Minibinder mutations against a glyoxalase-like domain-containing protein from Micromonosporaceae

Target sequence: MSARYVIHVPIVAADLPAAQRLARVVGRWLLVLPQTEPGGITVSAEDDQNVRHWVFCDGLLPGGRRCLLRTDHDGPCARRLRR

Starting binder sequence: LSERVRRVARMSLELIETADVDLQLEVVRRLEGMSKGEVVQVSRALADEVLRKYSDSKIRRIARRLKRARPSSSEDAIMTAILAMMEFELVLEQ

This is the structural model for those sequences.
């Protein structure tokens, strides 16, 4: 059995929504790596790391896949933005 | 431009606009099968599409930087393309 770990990556952003947008872009690209579980990515202020802000809905879709829209999105769960 | 290059560039444009992770995986797989020169051509075609379609100065700056890139290997070219796509996605995220 593999052990579970968390990678902590410091970032710079103008505000929390901007940090969450960056985390979503990074998280989607991490899906090319099967070891990662990007649905669980959170963002925290560096001086308040006990408060973790989710960036994906992570709701369950048919076939065991997870929703990649932002938290609090409108409309049904999905794995792509508009189009 | 070869049809192979054009197809991957069109897929890449769709990818940055939709953030479709299935398309993301397919684009990566196709880029890995290309030579350095082909990946550079894809990058330049994508950048040209962005410059034609968007007026926002931030996304246009990224596109111009991508067009100027001089990668040293196939792997470097792929990484350059992926990083540009990430930056495009960041600008285009609502």
């Amino acid at each position: 059995m593999s052990a579970r770990y968390v990678i902590h990556v410091p970032i710079v952003a103008a505000d929390l929504p901007a940090a969450q947008r960056l985390a979503r872009v990074v998280g989607r690209w991490l899906l090319v790596l099967p070891q990662t579980e990007p649905g669980g990515i959170t963002v925290s202020a560096e001086d308040d790391q006990n408060v973790r802000h989710w960036v994906f809905c992570d709701g369950l879709l048919p076939g065991g896949r997870r929703c990649l829209l932002r938290t609090d999105h409108d409309g049904p769960c999905a794995r792509r933005l508009r189009r | 431009l070869s049809e192979r290059v054009r197809r991957v560039a069109r897929m890449s444009l769709e990818l940055i606009e939709t953030a479709d992770v299935d398309l993301q995986l397919e684009v990566v797989r196709r880029l890995e099968g290309m030579s350095k020169g082909e990946v550079v051509q894809v990058s330049r075609a994508l950048a040209d599409e962005v410059l034609r379609k968007y007026s926002d100065s931030k996304i246009r700056r990224i596109a111009r930087r991508l067009k100027r890139a001089r990668p040293s290997s196939s792997e470097d070219a792929i990484m350059t393309a992926i990083l540009a796509m990430m930056e495009f996605e960041l600008v285009l995220e609502q």

Everything said here about binding comes from computed structures and outcomes, with nothing measured.

Design 1. Entry for p.Leu90His, binder against the target: a large predicted regression from the parent, here the starting binder. Leu90, in binder helix 5, lies against target Arg21, Leu22 and Val25. The mutant cannot be placed on the target with confidence, so its contacts are unknown. A polar imidazole is probably a poor substitute for leucine on this largely hydrocarbon patch.

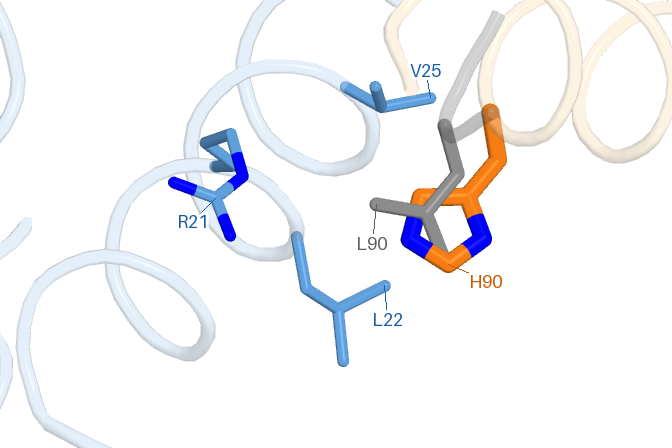
Close-up of p.Leu90His with target Arg21, Leu22 and Val25, showing the old side chain in gray, the new one in orange and target residues in blue. In every panel, a dashed line is a polar contact in that particular model; the text follows the consensus of the predictions, so the two can differ.

Design 2. Record for p.Asp20Lys. Predicted outcome: a large loss of affinity. In the parent, Asp20 sits in the loop between binder helices 1 and 2, resting on target Arg80 and forming a salt bridge with it. No reliable binding arrangement emerges for the mutant. The likely cause is the charge reversal, which removes the salt bridge and puts a cation beside arginine.

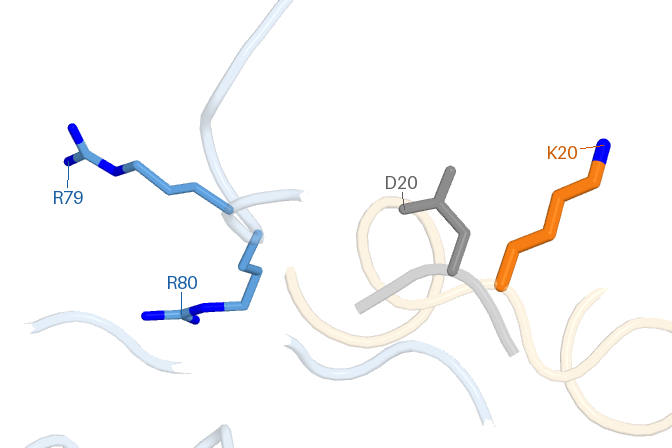
The p.Asp20Lys site with target Arg79 and Arg80.

Design 3. Flagging p.Glu14Asp with p.Ser72Arg: probably indistinguishable from the parent in predicted affinity. Glu14, in binder helix 1, pairs with target Arg80, whereas the shorter aspartate holds no lasting contact. Binder loop position 72 has no stable partner before or after. The Glu14 salt bridge therefore looks dispensable in this setting. Neither mutation is kept.

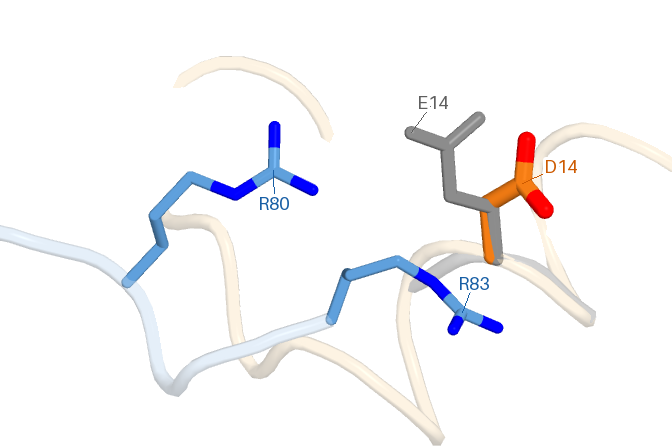
The p.Glu14Asp site with target Arg80 and Arg83.

Design 4. Entry for p.Met85Phe: essentially no predicted change from the parent. Methionine and phenylalanine at this position in binder helix 5 both contact target Trp29. Either hydrophobic side chain seems to serve against the indole, with no evident reward for an aromatic ring. The parent keeps Met85.

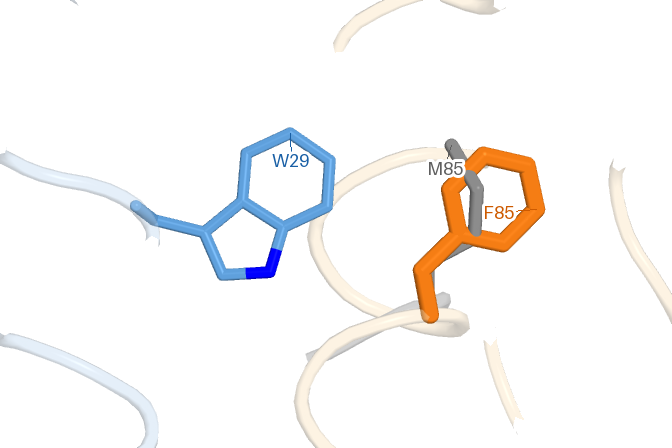
Close-up of p.Met85Phe with target Trp29.

Design 5. Record for p.Asp20His with p.Gln24Leu. Predicted outcome: a large loss of affinity. Binder His20 gives up the salt bridge and packing with target Arg80. In binder helix 2, Gln24 hydrogen-bonds to the backbone of target Arg28 and touches target Trp29, while Leu24 packs against both without the bond. Binder Glu14 and Thr18 also let go of target Arg80, and binder Met86 leaves target Val25. Removal of Asp20 is a plausible cause given design 2, but the two mutations are not separated.

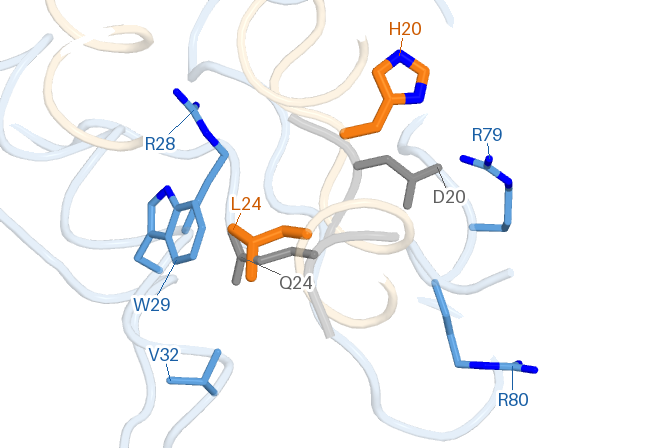
The p.Gln24Leu and p.Asp20His sites with target Arg28, Trp29, Val32, Arg79 and Arg80.

Design 6. Flagging p.Gln24Trp: predicted to be much looser than the parent. Binder Trp24 keeps the hydrogen bond to the target Arg28 backbone and the contact with target Trp29, and also reaches target Val32. Elsewhere, binder Leu15, Val21 and Met86 lose their respective contacts with target Trp29, Arg79 and Val25. The bulky indole may gain its local contact by shifting the surrounding interface.

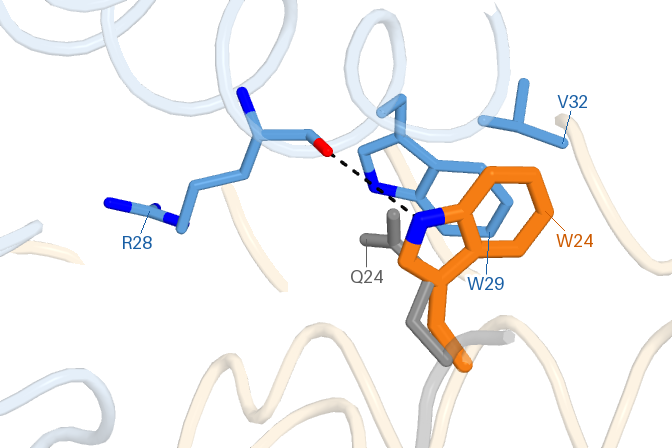
Close-up of p.Gln24Trp with target Arg28, Trp29 and Val32.

Design 7. Entry for p.Ala19Pro: a predicted regression from the parent. Like alanine, proline in this binder loop rests against target Arg28 and Leu81. The backbone hydrogen bond with target Leu81 moves from binder Thr18 to Pro19. Binder Glu89 gains packing against target Trp29, while binder Val21 loses target Arg79. Proline may restrict the loop unfavorably, though these exchanges do not clearly explain the result.

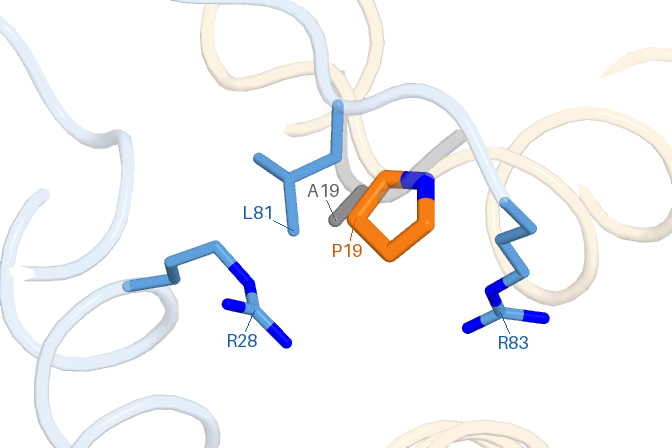
The p.Ala19Pro site with target Arg28, Leu81 and Arg83.

Design 8. Record for p.Glu17Lys with p.Glu93Gln. Predicted outcome: loss of affinity. Position 17, in binder helix 1, only grazes target Arg83 with either side chain. Glu93, near the binder's C-terminus, forms salt bridges with target Arg24 and Arg28, and neutral Gln93 trades these for contact with target Leu81. Binder Gln24 gains contacts with target Arg28 and Val32, while binder Leu90 loses target Arg21. The missing salt bridges probably matter, but both mutations make the binder more positive against an arginine-rich surface.

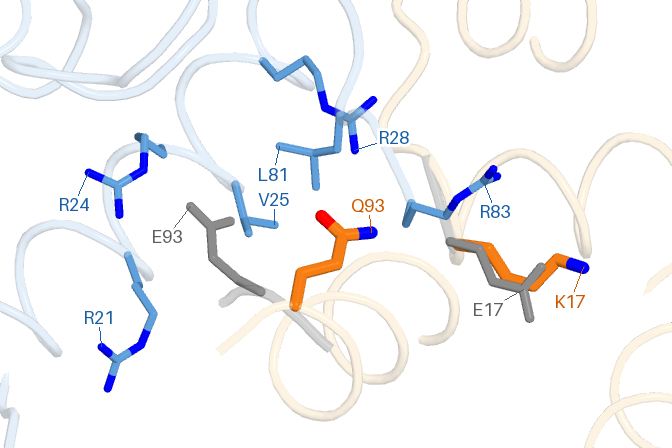
The p.Glu93Gln and p.Glu17Lys sites with target Arg21, Arg24, Val25, Arg28, Leu81 and Arg83.

Design 9. Flagging p.Leu15Ser: expected to be much looser than the parent. Leu15, in binder helix 1, belongs to the hydrophobic group around target Trp29. Serine makes no persistent contact with the target, and binder Val21 also parts from target Arg79. A small polar side chain presumably leaves part of the indole uncovered.

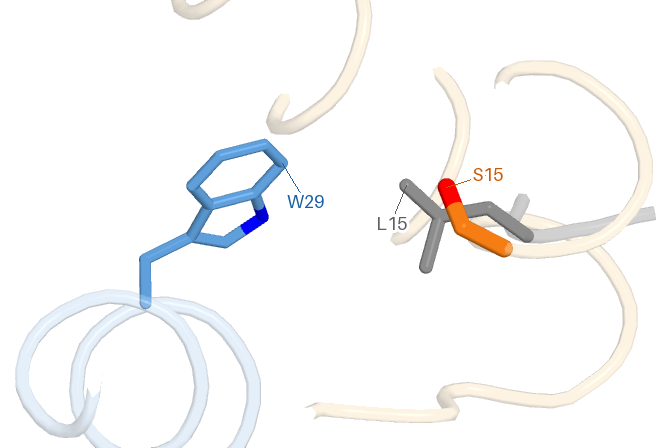
Close-up of p.Leu15Ser with target Trp29.

Design 10. Entry for p.Glu14Asn with p.Glu89Tyr: a large predicted regression from the parent. Binder Glu14 normally pairs with target Arg80. Glu89, in binder helix 5, lies against target Val25, forms a salt bridge with target Arg28 and hydrogen-bonds to target Trp29. The mutant complex is too uncertain to interpret. Since design 3 tolerates losing the Glu14 salt bridge, suspicion falls on the bulky, uncharged Tyr89, although its effect is not isolated.

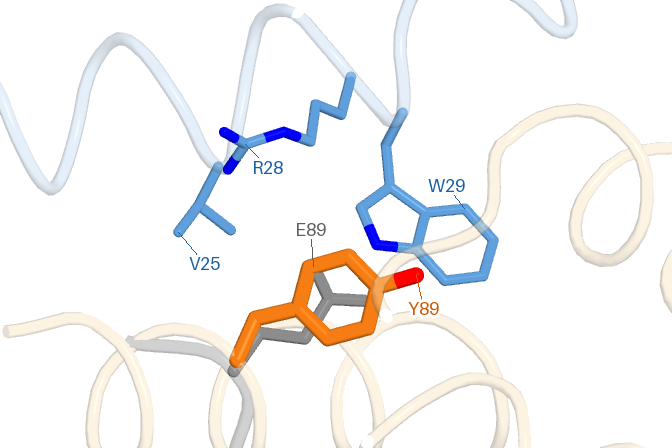
The p.Glu89Tyr site with target Val25, Arg28 and Trp29.

Design 11. Record for p.Gln94Phe. Predicted outcome: loss of affinity. The binder's last residue only brushes target Arg21, whether it is glutamine or phenylalanine. The ring finds no substantial packing on the target, and the contacts do not account for the loss.

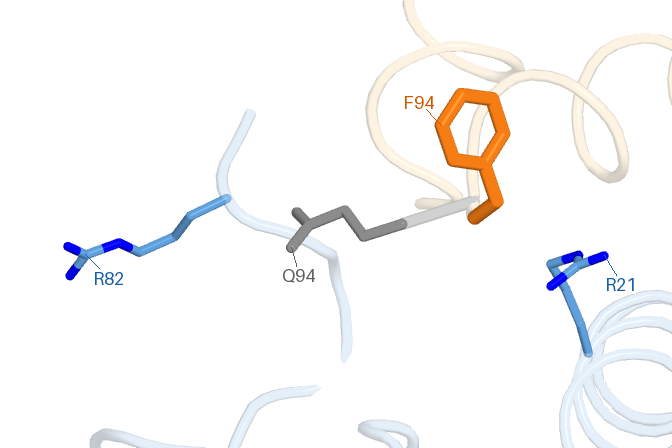
Close-up of p.Gln94Phe with target Arg21 and Arg82.

Design 12. Flagging p.Gln24Ile with p.Asp76Glu: predicted to be tighter than the parent. Binder Ile24 gives up the hydrogen bond to the target Arg28 backbone and packs against target Arg28 and Trp29. Position 76, in binder helix 5, has no regular target contact as either acid. A compact, branched hydrophobe may fit beside the indole without the disturbance seen with tryptophan. Leucine makes similar contacts in design 5, where the loss of Asp20 could mask a benefit. Still, neither mutation here is tested alone. Both are carried forward in the new parent.

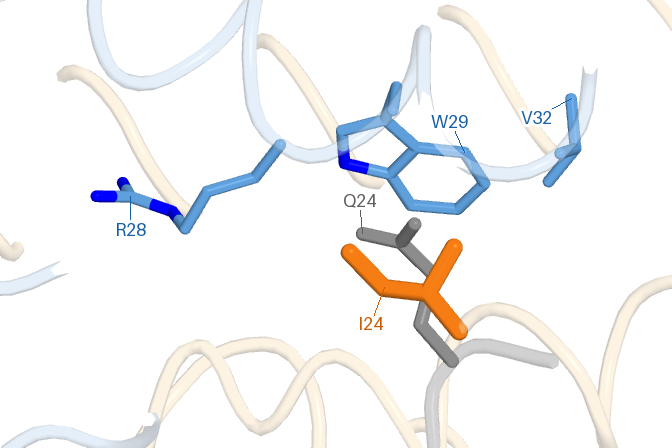
The p.Gln24Ile site with target Arg28, Trp29 and Val32.

Design 13. Entry for p.Thr18Asp with p.Glu89Trp: a large predicted regression from the parent. Binder loop residue Thr18 contacts target Arg80 and Arg83 and shares a backbone hydrogen bond with target Leu81, while binder Glu89 engages target Val25, Arg28 and Trp29. The mutant has no dependable placement. As in design 10, an aromatic ring at position 89 may fit poorly where a carboxylate has polar partners, but Asp18 could also contribute.

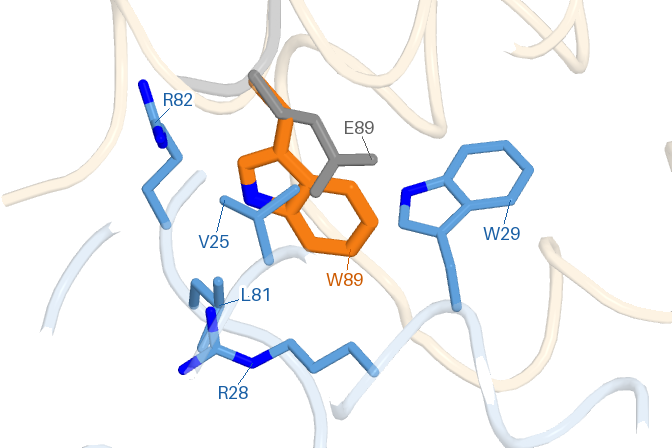
Close-up of p.Glu89Trp with target Val25, Arg28, Trp29, Leu81 and Arg82.

Design 14. Record for p.Met86Gln with p.Glu93Lys. Predicted outcome: a large loss of affinity. Met86, in binder helix 5, covers target Val25, Val26 and Trp29. Binder Glu93 touches target Arg21 and pairs with target Arg24 and Arg28. How the mutant would sit on the target is unresolved. It brings an amide to a hydrophobic patch and a positive charge to a group of arginines, and either could be costly.

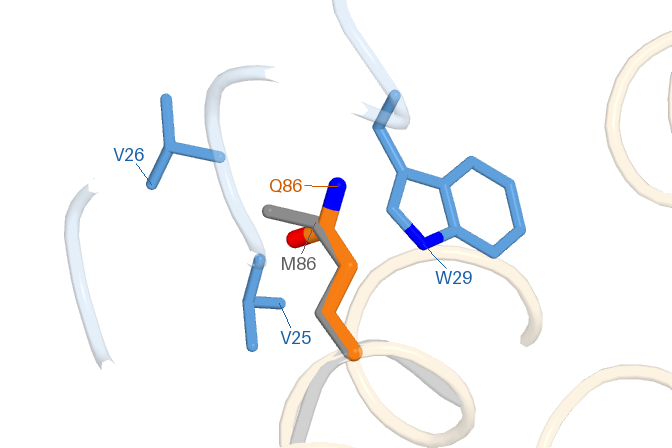
Close-up of p.Met86Gln, with the variant laid onto the parent's pose, beside target Val25, Val26 and Trp29.

Design 15. Flagging p.Leu25Tyr with p.Leu90Arg: modelled as much looser than the parent. Leu25, in binder helix 2, packs against target Val32, which tyrosine only skims. Binder Arg90 retains target Leu22 but loses target Arg21 and Val25, and binder Glu93 also slips off that arginine. Packing thins at both sites. Together with design 1, this suggests that position 90 prefers a nonpolar side chain, though Tyr25 may share the blame.

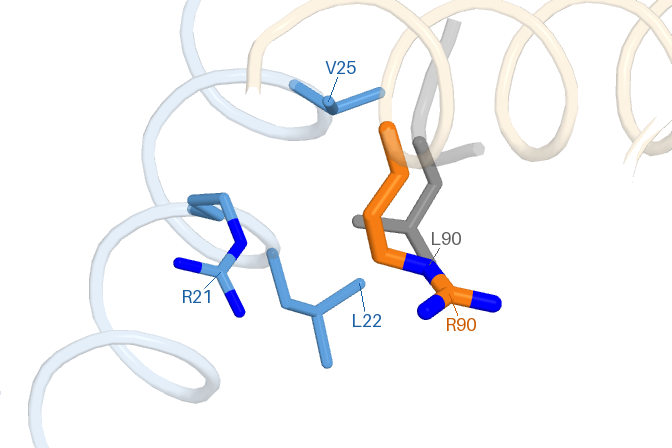
The p.Leu90Arg site with target Arg21, Leu22 and Val25.

Design 16. Entry for p.Glu93Lys: a large predicted regression from the parent. The salt bridges to target Arg24 and Arg28 disappear, leaving binder Lys93 in marginal contact with target Arg21. This isolates one mutation from design 14 and shows that it suffices for a large drop, probably because attraction becomes repulsion. The separate cost of p.Met86Gln stays unknown.

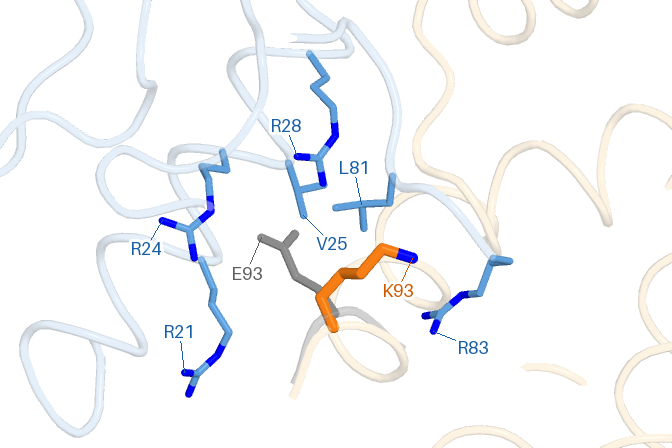
Close-up of p.Glu93Lys with target Arg21, Arg24, Val25, Arg28, Leu81 and Arg83.

Design 17. Record for p.Glu17Asp with p.Glu93Arg. Predicted outcome: a large loss of affinity. Binder Asp17 turns a glancing contact with target Arg83 into a salt bridge, and target Arg79 gains a backbone hydrogen bond with binder Val21 and a salt bridge with binder Asp22. However, binder Arg93 loses glutamate's salt bridges and rests on target Leu81, close to the like charge of target Arg28. Binder Leu90 also loses target Arg21. The charge reversal appears to outweigh the new bonds, consistent with design 16.

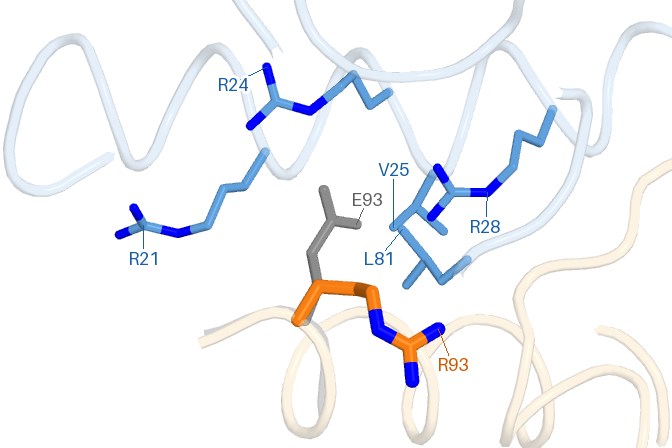
The p.Glu93Arg site with target Arg21, Arg24, Val25, Arg28 and Leu81.

Design 18. Flagging p.Glu89Tyr with p.Glu93Pro: predicted to be much looser than the parent. Both binder glutamates pair with target Arg28, and Glu93 also pairs with target Arg24. The mutant yields no trustworthy complex. Removing these acids probably leaves the arginines on the target helix without partners, and proline may also distort the end of binder helix 5.

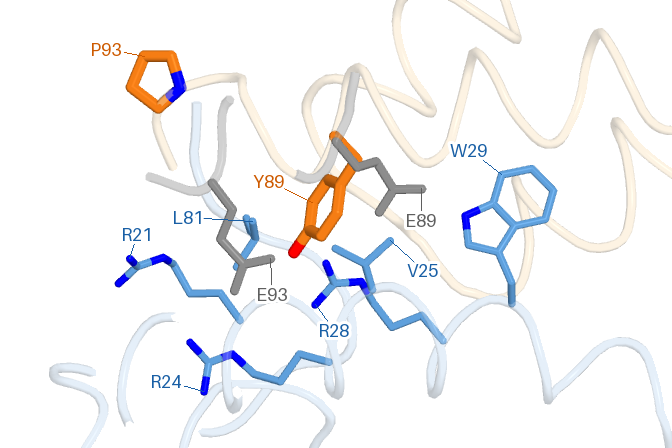
Close-up of p.Glu93Pro and p.Glu89Tyr, with the variant laid onto the parent's pose, beside target Arg21, Arg24, Val25, Arg28, Trp29 and Leu81.

Design 19. Entry for p.Thr18Tyr: a predicted improvement on the parent. Binder Thr18 packs against target Arg80 and Arg83, whereas Tyr18 lies against target Arg80 and Arg82 and hydrogen-bonds through its backbone to Arg83. The backbones of binder Leu15 and Glu17 also gain bonds to target Arg83. Binder Ala19 takes over the backbone bond with target Leu81 while ceasing to pack against it, and binder Glu89 loses its salt bridge with target Arg28. The ring plausibly offers the arginines a broad face and helps settle the target's tail along the binder. The mutation is kept.

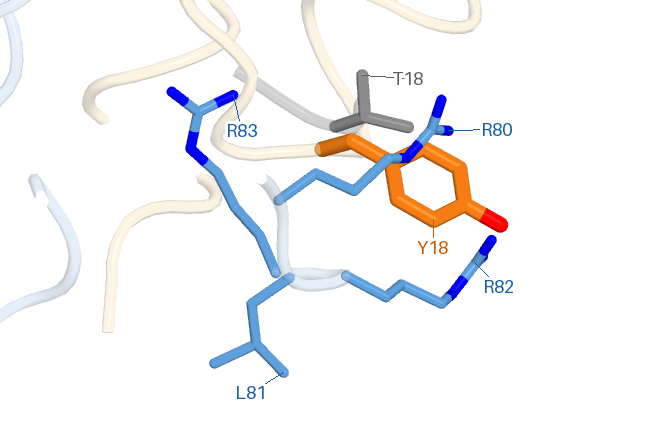
The p.Thr18Tyr site with target Arg80, Leu81, Arg82 and Arg83.

Design 19 is the best overall. It carries p.Thr18Tyr, p.Gln24Ile and p.Asp76Glu, has a confidently modelled interface, and is predicted to bind far better than the starting binder.

Final binder sequence: LSERVRRVARMSLELIEYADVDLILEVVRRLEGMSKGEVVQVSRALADEVLRKYSDSKIRRIARRLKRARPSSSEEAIMTAILAMMEFELVLEQ

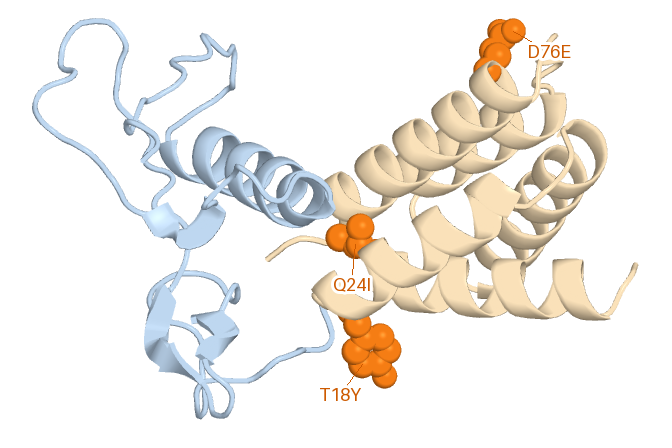
The whole final complex, with the target in pale blue, the binder in pale orange and side chains that differ from the start as orange spheres.

The predictions favor a binder that surrounds target Trp29 and its nonpolar neighbors with hydrophobic side chains. Binder Leu15, Ile24, Val28, Ile82, Met85 and Met86 meet the indole, and binder Leu90 covers target Leu22 and Val25. Single mutations support leucine at binder positions 15 and 90, while position 85 accepts methionine or phenylalanine. Isoleucine appears to suit position 24, although its gain is seen only alongside p.Asp76Glu.

Around this core, the predictions favor acids facing the target's arginines, especially binder Asp20 against target Arg80 and binder Glu93 against target Arg24 and Arg28. Binder Glu89 also looks worth keeping, on evidence from paired mutations only. In the final complex it hydrogen-bonds to target Trp29 and pairs with target Arg83. Along the target's tail, tyrosine is favored at binder position 18, with the nearby backbone supplying hydrogen bonds to target Leu81 and Arg83.

The binder changes to avoid, by these predictions, are positive charge at 20 or 93, polar residues at 15 or 90, tryptophan at 24 and probably aromatic rings at 89. Proline at 19 and phenylalanine at 94 are also disfavored, though less severely.